# An antibody Fv against a DUF1027 protein

The target was a DUF1027 domain-containing protein from Bacillota, or possibly one domain of it: METISIQGKEYELITNHKNGWNPEAFRKRYSDILGKYDYIVGDWGYGQLRLKGFFSDHHPKATNDSKISYLEEYLNEYCNFGCAYFVLRCVNNKRHYTKSRKGKQRERRVYEKR

The starting binder was an antibody Fv: VH: QVQLQQSDAELVKPGASVKISCKASGYNVQIAKLHWVKQKPEQGLEWIGYIVILFGATKYNEKFKGKATLTADKSSSTAYMQLNSLTSEDSAVYFCKMGGAGYWGQGTTLTVSS VL: DIVMTQSQKFMSTSLGNRVSVTCKASQNVGSLLAWFQQKPGQSPKTLIYSASSRQSGVPDRFTGSGSGTDFTLTINNVQSEDLAEYFCQQGYEPPLTFGGGTKLEIK

Folding the sequences together gives this model.
């Protein structure tokens, strides 16, 4: 499994949709504010790489809009249909949050959510 | 919270064009998909397409290509839909709709009278 | 295009009853289905997204279920304000098609 290290965080590439993974672009777009999340999703929906952080579903700070099970809805709401994207998972050895819950697997989504 | 304010009802003659506006305010309104929906009595709801205000990116239902043109003005956070070559079949209520928290505009009634 | 079918155009029920509005997709749409409520003279309002997730502010007597091709909106303890038309819409693949609607009358 491909990995990347940045600013003391290690990430595992768990999804590479339509070859969206570009480690050089990721490093350029990375911000330290993303380090608090369990996942980072990058998409190319509108020509430039955009990054968004997600929490594991059981994380105390997770909301309906920031938990990883919302990913399909996020892509369908904010990304052009069929766009390239990738998903990174933080794999740090010292964790102080609740383990990611095995939630239901969601299909790719394309309807509007409020 | 998101608010969508549409332009007033229109009464027009066949063959004319009309431009309906939808002013969006609130969180993330310029980077989310803003959809247009047509509703005729007894014929239900039809998805016309979407625009992303910040980027001007569009997607159309093939049925409405050539009939509808979607544009946006990011400085005023306003989306526009122009309908061309109007016929009585274009008489309907038109809604703009933002994804996420389920926000719909109030609707714009178009009456094409011959 | 994905065809969304709501086989019942009209339903009638009494206060306090349970009703189920059905929606069938012509192909698998996963969980990418929304339910809307439209009261006479008003804009639609989102009730359910992602097949079963309730929108903020929607009473818990509204529940959504199903995945793939068969979806159900269930209204428990029907109230007088539930007089409306109910639509499903698939969000899986453009064009993002709607069901034909189900009008609920309260008696």

Binder residues carry H: or L: for the heavy or light chain and are numbered sequentially along each; target residues have no prefix. Every structure, and every verdict on whether a mutation helped, hurt or preserved binding, came from computation rather than measurement.

The site comprised a helix bearing Glu73, Asn76, Glu77 and Tyr78, the following loop from Cys79 to Phe81, and Tyr46 in another loop. Initially, the heavy chain met Tyr46 and the end of the helix, the light chain met Glu73, and both lay against Phe81.

## 1. H:Lys97, L:Ser50 and L:Leu96

The first mutant had arginine in place of H:Lys97, threonine in place of L:Ser50 and isoleucine in place of L:Leu96. The lysine had made no persistent target contact, the serine had hydrogen-bonded to Glu73, and the leucine had rested against Phe81.

The set amounted to a large downgrade to predicted binding, and the starting design remained the current lead. No reliable binding geometry emerged, so the contacts could not show which of these seemingly conservative mutations was responsible.

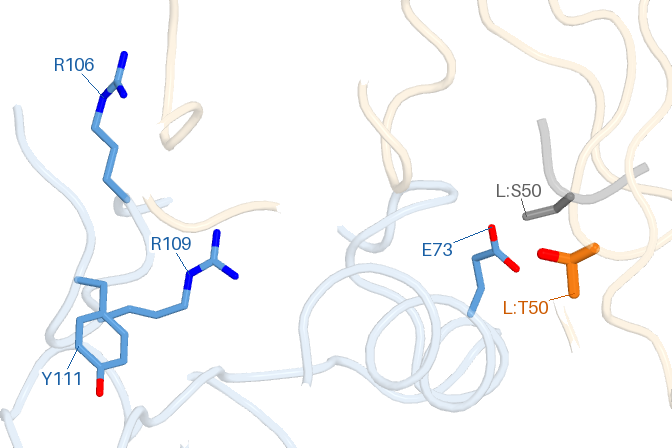
Threonine (orange) in place of L:Ser50 (gray), with target residues Glu73, Arg106, Arg109 and Tyr111 (blue). These views use one predicted model apiece and draw its polar contacts as dashes; the text follows the consensus of the predictions, so the two can differ.

## 2. H:Phe55

Tyrosine was put in place of H:Phe55, a CDR-H2 residue that lay against Tyr46.

Against the target, this form was predicted to perform better than the current lead, and replaced it. The ring still met Tyr46, while the binder shifted its seating. The hydroxyl may have suited a partly exposed aromatic contact, but no new bond explained the gain.

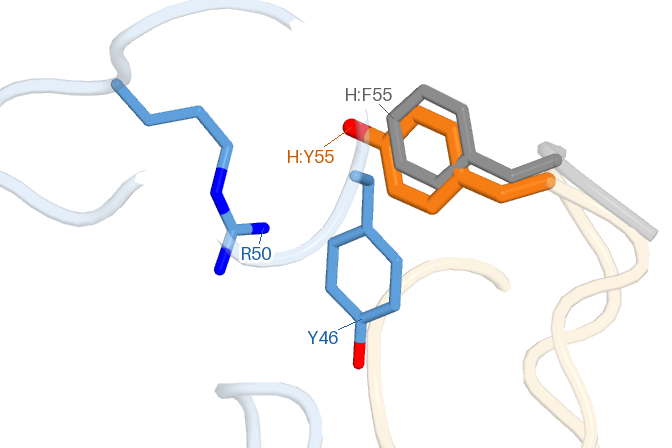
Tyrosine in place of H:Phe55, with target Tyr46 and Arg50.

## 3. L:Pro94

This mutant carried leucine in place of L:Pro94, which touched Phe81 from CDR-L3.

The mutation was a heavy loss for computed binding, and proline stayed. The binder could no longer be placed with confidence. Proline restricts the backbone, and had plausibly held the loop in a shape that received Phe81.

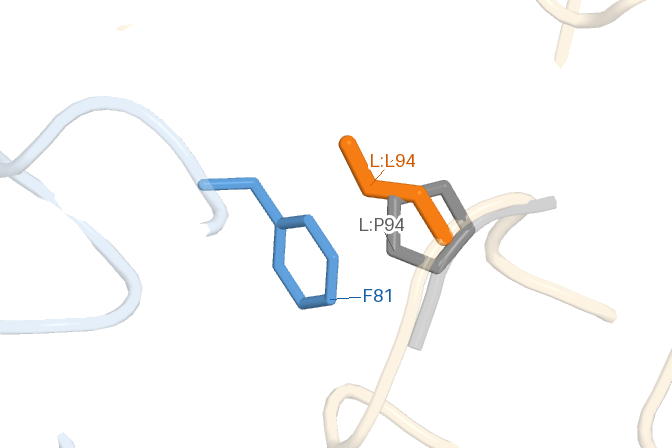
Leucine in place of L:Pro94, overlaid on the earlier design's pose, with target Phe81.

## 4. L:Gly91

Lysine was introduced in place of L:Gly91, a CDR-L3 residue that only grazed Asn76.

The computed effect on binding was favorable, and the mutant became the current lead. The lysine formed salt bridges with Glu73 and Glu77. Elsewhere, L:Tyr49 gained contact with Tyr70, and H:Asn28 left Tyr78. The glutamates lay about one helical turn apart, and a flexible cation reaching both was the likely source of the gain.

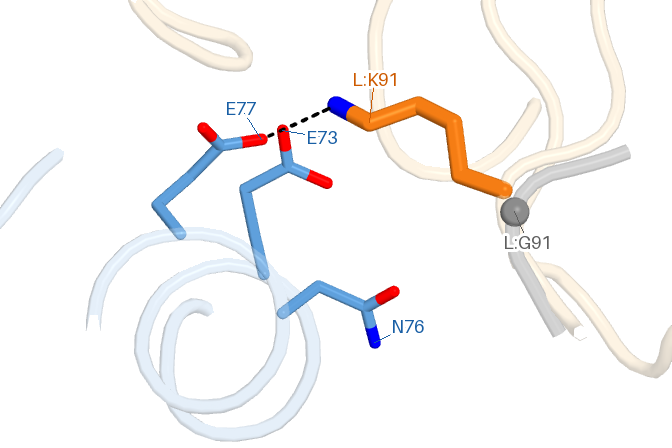
Lysine in place of L:Gly91, with target Glu73, Asn76 and Glu77.

## 5. L:Tyr49

Asparagine stood in place of L:Tyr49, a framework residue that had leaned on Tyr70 and Glu73.

With this mutation, predicted affinity stayed about where it was, and tyrosine was retained. Asparagine touched Glu73 but not Tyr70, while H:Tyr50 gained a hydrogen bond to the Phe81 backbone. Perhaps the ring's contact with Tyr70 was worth little, or the new bond offset its loss.

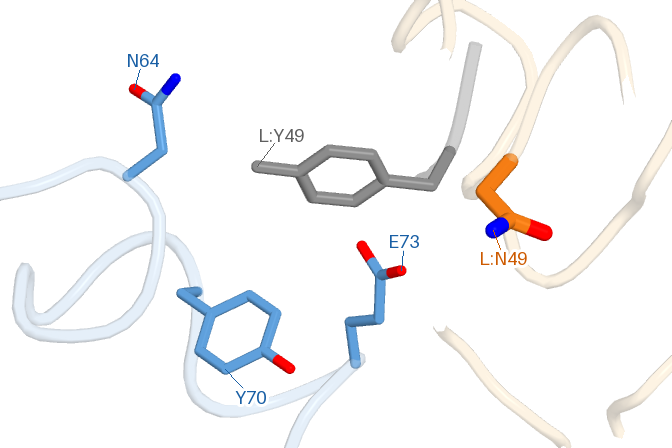
Asparagine in place of L:Tyr49, with target Asn64, Tyr70 and Glu73.

## 6. H:Tyr55

Next came glutamate in place of H:Tyr55, the aromatic partner of Tyr46.

Here modelled binding worsened sharply, and the mutant was discarded. No dependable complex was obtained. Since both phenylalanine and tyrosine had served here, Tyr46 probably needed a broad ring to lie against, which a carboxylate could not supply.

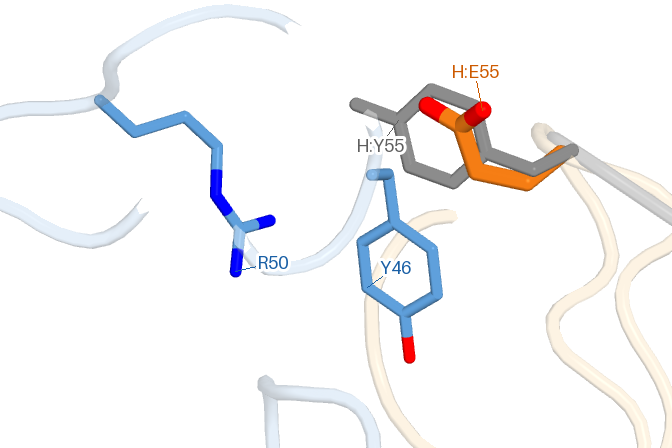
Glutamate in place of H:Tyr55, overlaid on the earlier design's pose, with target Tyr46 and Arg50.

## 7. L:Tyr49, L:Tyr92 and L:Leu96

This mutant combined serine in place of L:Tyr49, arginine in place of L:Tyr92 and alanine in place of L:Leu96. The first tyrosine had contacted Tyr70 and Glu73, the second had brushed Phe81, and the leucine had pressed against that same ring.

Together they were a downgrade to predicted binding, and none was kept. Serine scarcely reached Glu73, arginine only brushed Phe81, and alanine made no lasting contact. H:Tyr50 also lost its packing against Phe81. Uncovering that ring was a plausible cause, though no mutation was isolated.

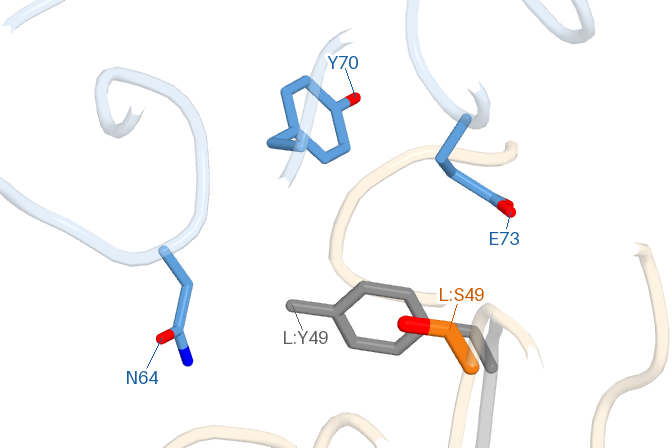
Serine in place of L:Tyr49, with target Asn64, Tyr70 and Glu73.

## 8. H:Gly99

Asparagine was put in place of H:Gly99, which lightly touched Glu77 from CDR-H3.

This form was predicted to bind on a par with the current lead, and glycine stayed. Asparagine lay against Glu77 and hydrogen-bonded to it, and H:Asn28 regained Tyr78. However, L:Lys91 lost its salt bridge to Glu77, and H:Tyr50 its hydrogen bond to Asn80. Gains and losses apparently cancelled.

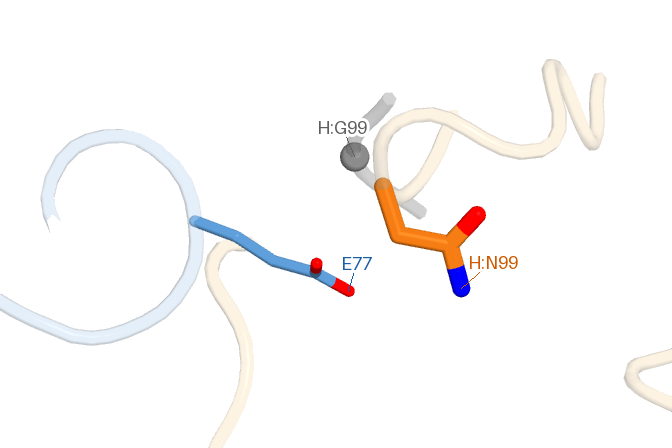
Asparagine in place of H:Gly99, with target Glu77.

## 9. L:Ser50

Threonine in place of L:Ser50, the CDR-L2 hydrogen-bond partner of Glu73, was now tried alone.

It proved a gain for computed binding and entered the current lead. The bond to Glu73 persisted, so the contacts offered no clear explanation, although the branched side chain may have steadied the hydroxyl. The first mutant's loss thus probably involved its other mutations or its different background.

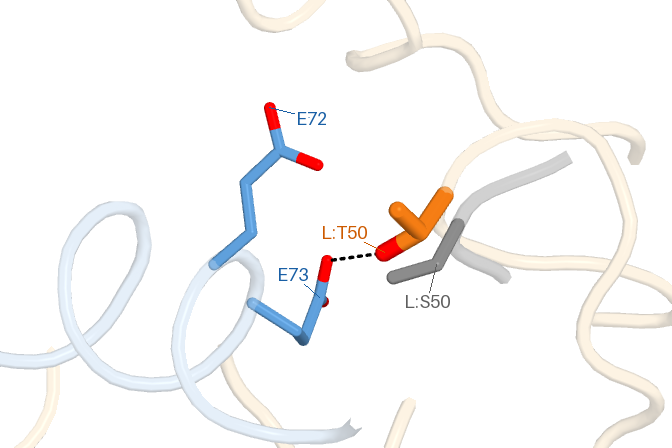
Threonine in place of L:Ser50, with target Glu72 and Glu73.

## 10. H:Ile31

This mutant had methionine in place of H:Ile31, which rested on Tyr78 from CDR-H1.

The computed verdict on binding was neutral, leaving the current lead unchanged. Methionine kept Tyr78 and also reached Arg50 in a target strand. The added contact may only have repaid the cost of ordering a more flexible side chain.

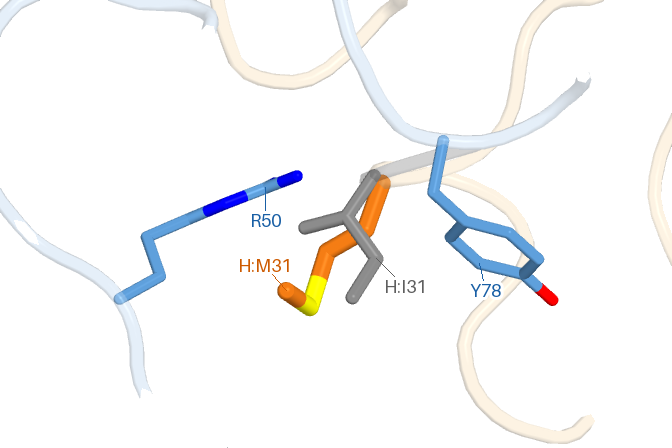
Methionine in place of H:Ile31, with target Arg50 and Tyr78.

## 11. H:Gly56

Aspartate stood in place of H:Gly56, a CDR-H2 residue without a stable target contact.

With aspartate, expected affinity remained much the same, and the mutant was set aside. The new side chain also found no partner on the target, which probably explained why its charge was tolerated.

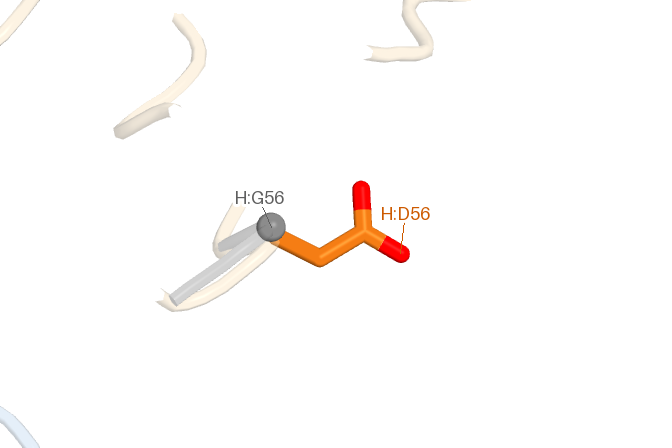
Aspartate in place of H:Gly56, with no target residue near enough to draw.

## 12. H:Tyr50, H:Val52 and L:Leu96

Phenylalanine in place of H:Tyr50 was joined by isoleucine in place of H:Val52 and glutamate in place of L:Leu96. The tyrosine had hydrogen-bonded to Asn80 and, like the leucine, flanked Phe81; the valine had touched Tyr46.

Under these mutations, modelled binding worsened greatly, and all were dropped. Phenylalanine merely skimmed Tyr46 and Phe81, isoleucine kept Tyr46, and glutamate sat close to Glu77. H:Lys33 lost a contact with Phe81, while L:Thr50 gained one with Glu72. Charge repulsion and looser packing around Phe81 were both plausible causes, but could not be separated.

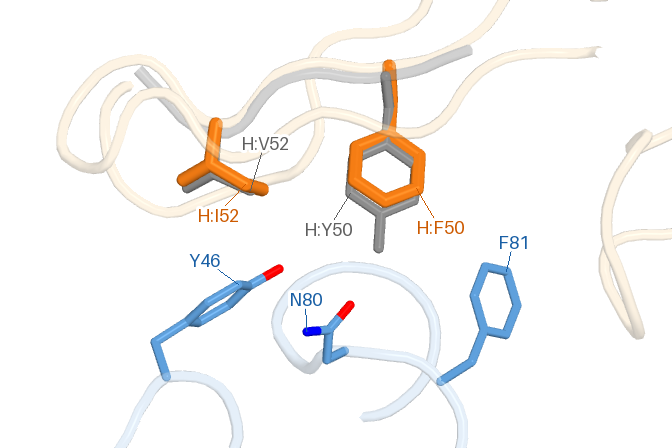
Phenylalanine in place of H:Tyr50 and isoleucine in place of H:Val52, with target Tyr46, Asn80 and Phe81.

## 13. H:Ile31, H:Gly56 and H:Ala101

This mutant carried methionine in place of H:Ile31, aspartate in place of H:Gly56 and serine in place of H:Ala101. The isoleucine had rested on Tyr78, the glycine had lacked a regular partner, and the alanine, in CDR-H3, had grazed Tyr70.

The combination was an upgrade to predicted binding and became the current lead. Methionine kept Tyr78, while neither aspartate nor serine engaged the target consistently, so the contacts left the gain unexplained. The first two mutations had each been neutral alone, suggesting an effect of either the serine or the combination.

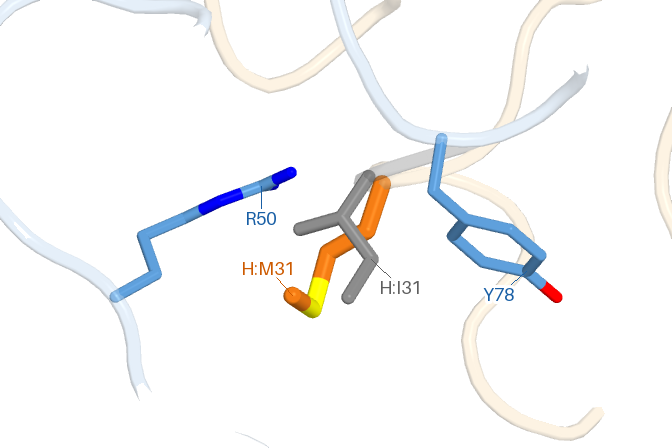
Methionine in place of H:Ile31, with target Arg50 and Tyr78.

## 14. L:Leu96

Phenylalanine was put in place of L:Leu96, the aliphatic neighbor of Phe81.

This form was predicted to bind less well than the current lead, and leucine stayed. The new ring made no sustained target contact, although H:Met31 reached Arg50. Hydrophobicity alone seemed insufficient, as the larger, flatter side chain probably fitted poorly beside Phe81.

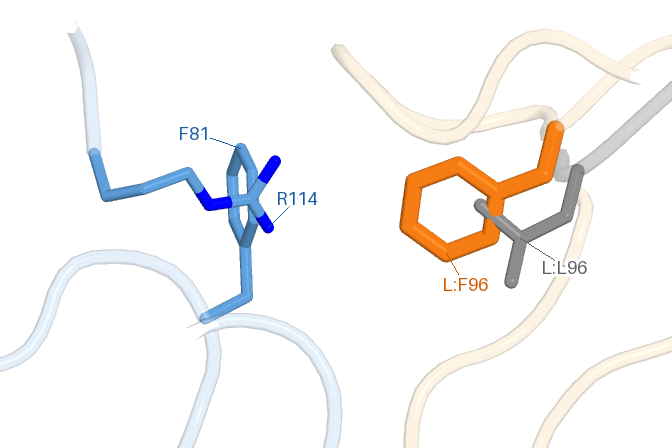
Phenylalanine in place of L:Leu96, with target Phe81 and Arg114.

## 15. H:Lys33

Tryptophan stood in place of H:Lys33. This CDR-H1 lysine had hydrogen-bonded to the backbone of Asn76 and Cys79, lain against Glu77, and shared a backbone-to-backbone hydrogen bond with it.

The mutation was a severe loss for computed binding and was not kept. No trustworthy arrangement of the complex emerged. Lysine's ammonium group had probably satisfied exposed carbonyls at the helix end, a role poorly suited to a bulky indole.

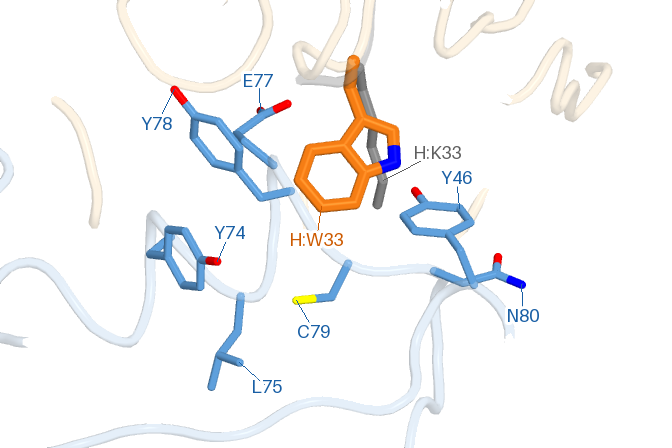
Tryptophan in place of H:Lys33, overlaid on the earlier design's pose, with target residues including Glu77, Tyr78, Cys79 and Asn80.

## 16. L:Tyr49

Glutamate was introduced in place of L:Tyr49, which lay against Tyr70 and Glu73.

With glutamate, predicted affinity fell, and tyrosine was retained. The new side chain still touched Glu73, bringing like charges together, and L:Lys91 lost both its salt bridge to Glu73 and its packing against Asn76. Because uncharged asparagine had been tolerated here, charge was a likelier cause than loss of the ring.

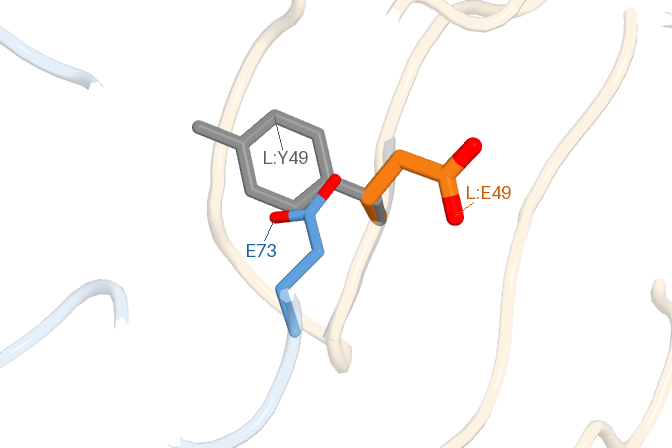
Glutamate in place of L:Tyr49, with the old binder overlaid on the new pose beside target Glu73.

## The resulting design

The best design was mutant 13: VH: QVQLQQSDAELVKPGASVKISCKASGYNVQMAKLHWVKQKPEQGLEWIGYIVILYDATKYNEKFKGKATLTADKSSSTAYMQLNSLTSEDSAVYFCKMGGSGYWGQGTTLTVSS VL: DIVMTQSQKFMSTSLGNRVSVTCKASQNVGSLLAWFQQKPGQSPKTLIYTASSRQSGVPDRFTGSGSGTDFTLTINNVQSEDLAEYFCQQKYEPPLTFGGGTKLEIK

It differed from the start by H:Met31, H:Tyr55, H:Asp56, H:Ser101, L:Thr50 and L:Lys91. Its predicted binding was far better, and its interface was modelled with confidence.

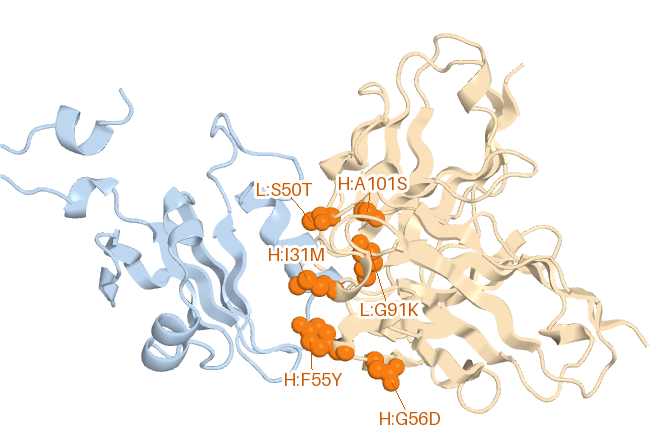
The whole final complex, with the target pale blue, the binder pale orange and side chains that differ from the start as orange spheres.

## What the predictions favored

Along the acidic helix, the predictions favored cations and hydrogen-bond donors: L:Lys91 bridging Glu73 and Glu77, L:Thr50 bonding to Glu73, and H:Lys33 engaging the backbone at the helix end. H:His35, never varied, also bonded to Glu77.

Around the target's aromatic residues, they favored closely fitted packing. Tyr46 was best served by a ring at H:55, preferably tyrosine, and Phe81 by L:Pro94 and L:Leu96 alongside H:Tyr50. Tyr78 accepted either isoleucine or methionine at H:31, while L:49 tolerated tyrosine or asparagine.

They disfavored acidic side chains near the target's glutamates or against Tyr46, bulky rings at H:33 or L:96, and leucine at L:94. Extra contacts brought no predicted benefit when they came at the expense of existing salt bridges and hydrogen bonds.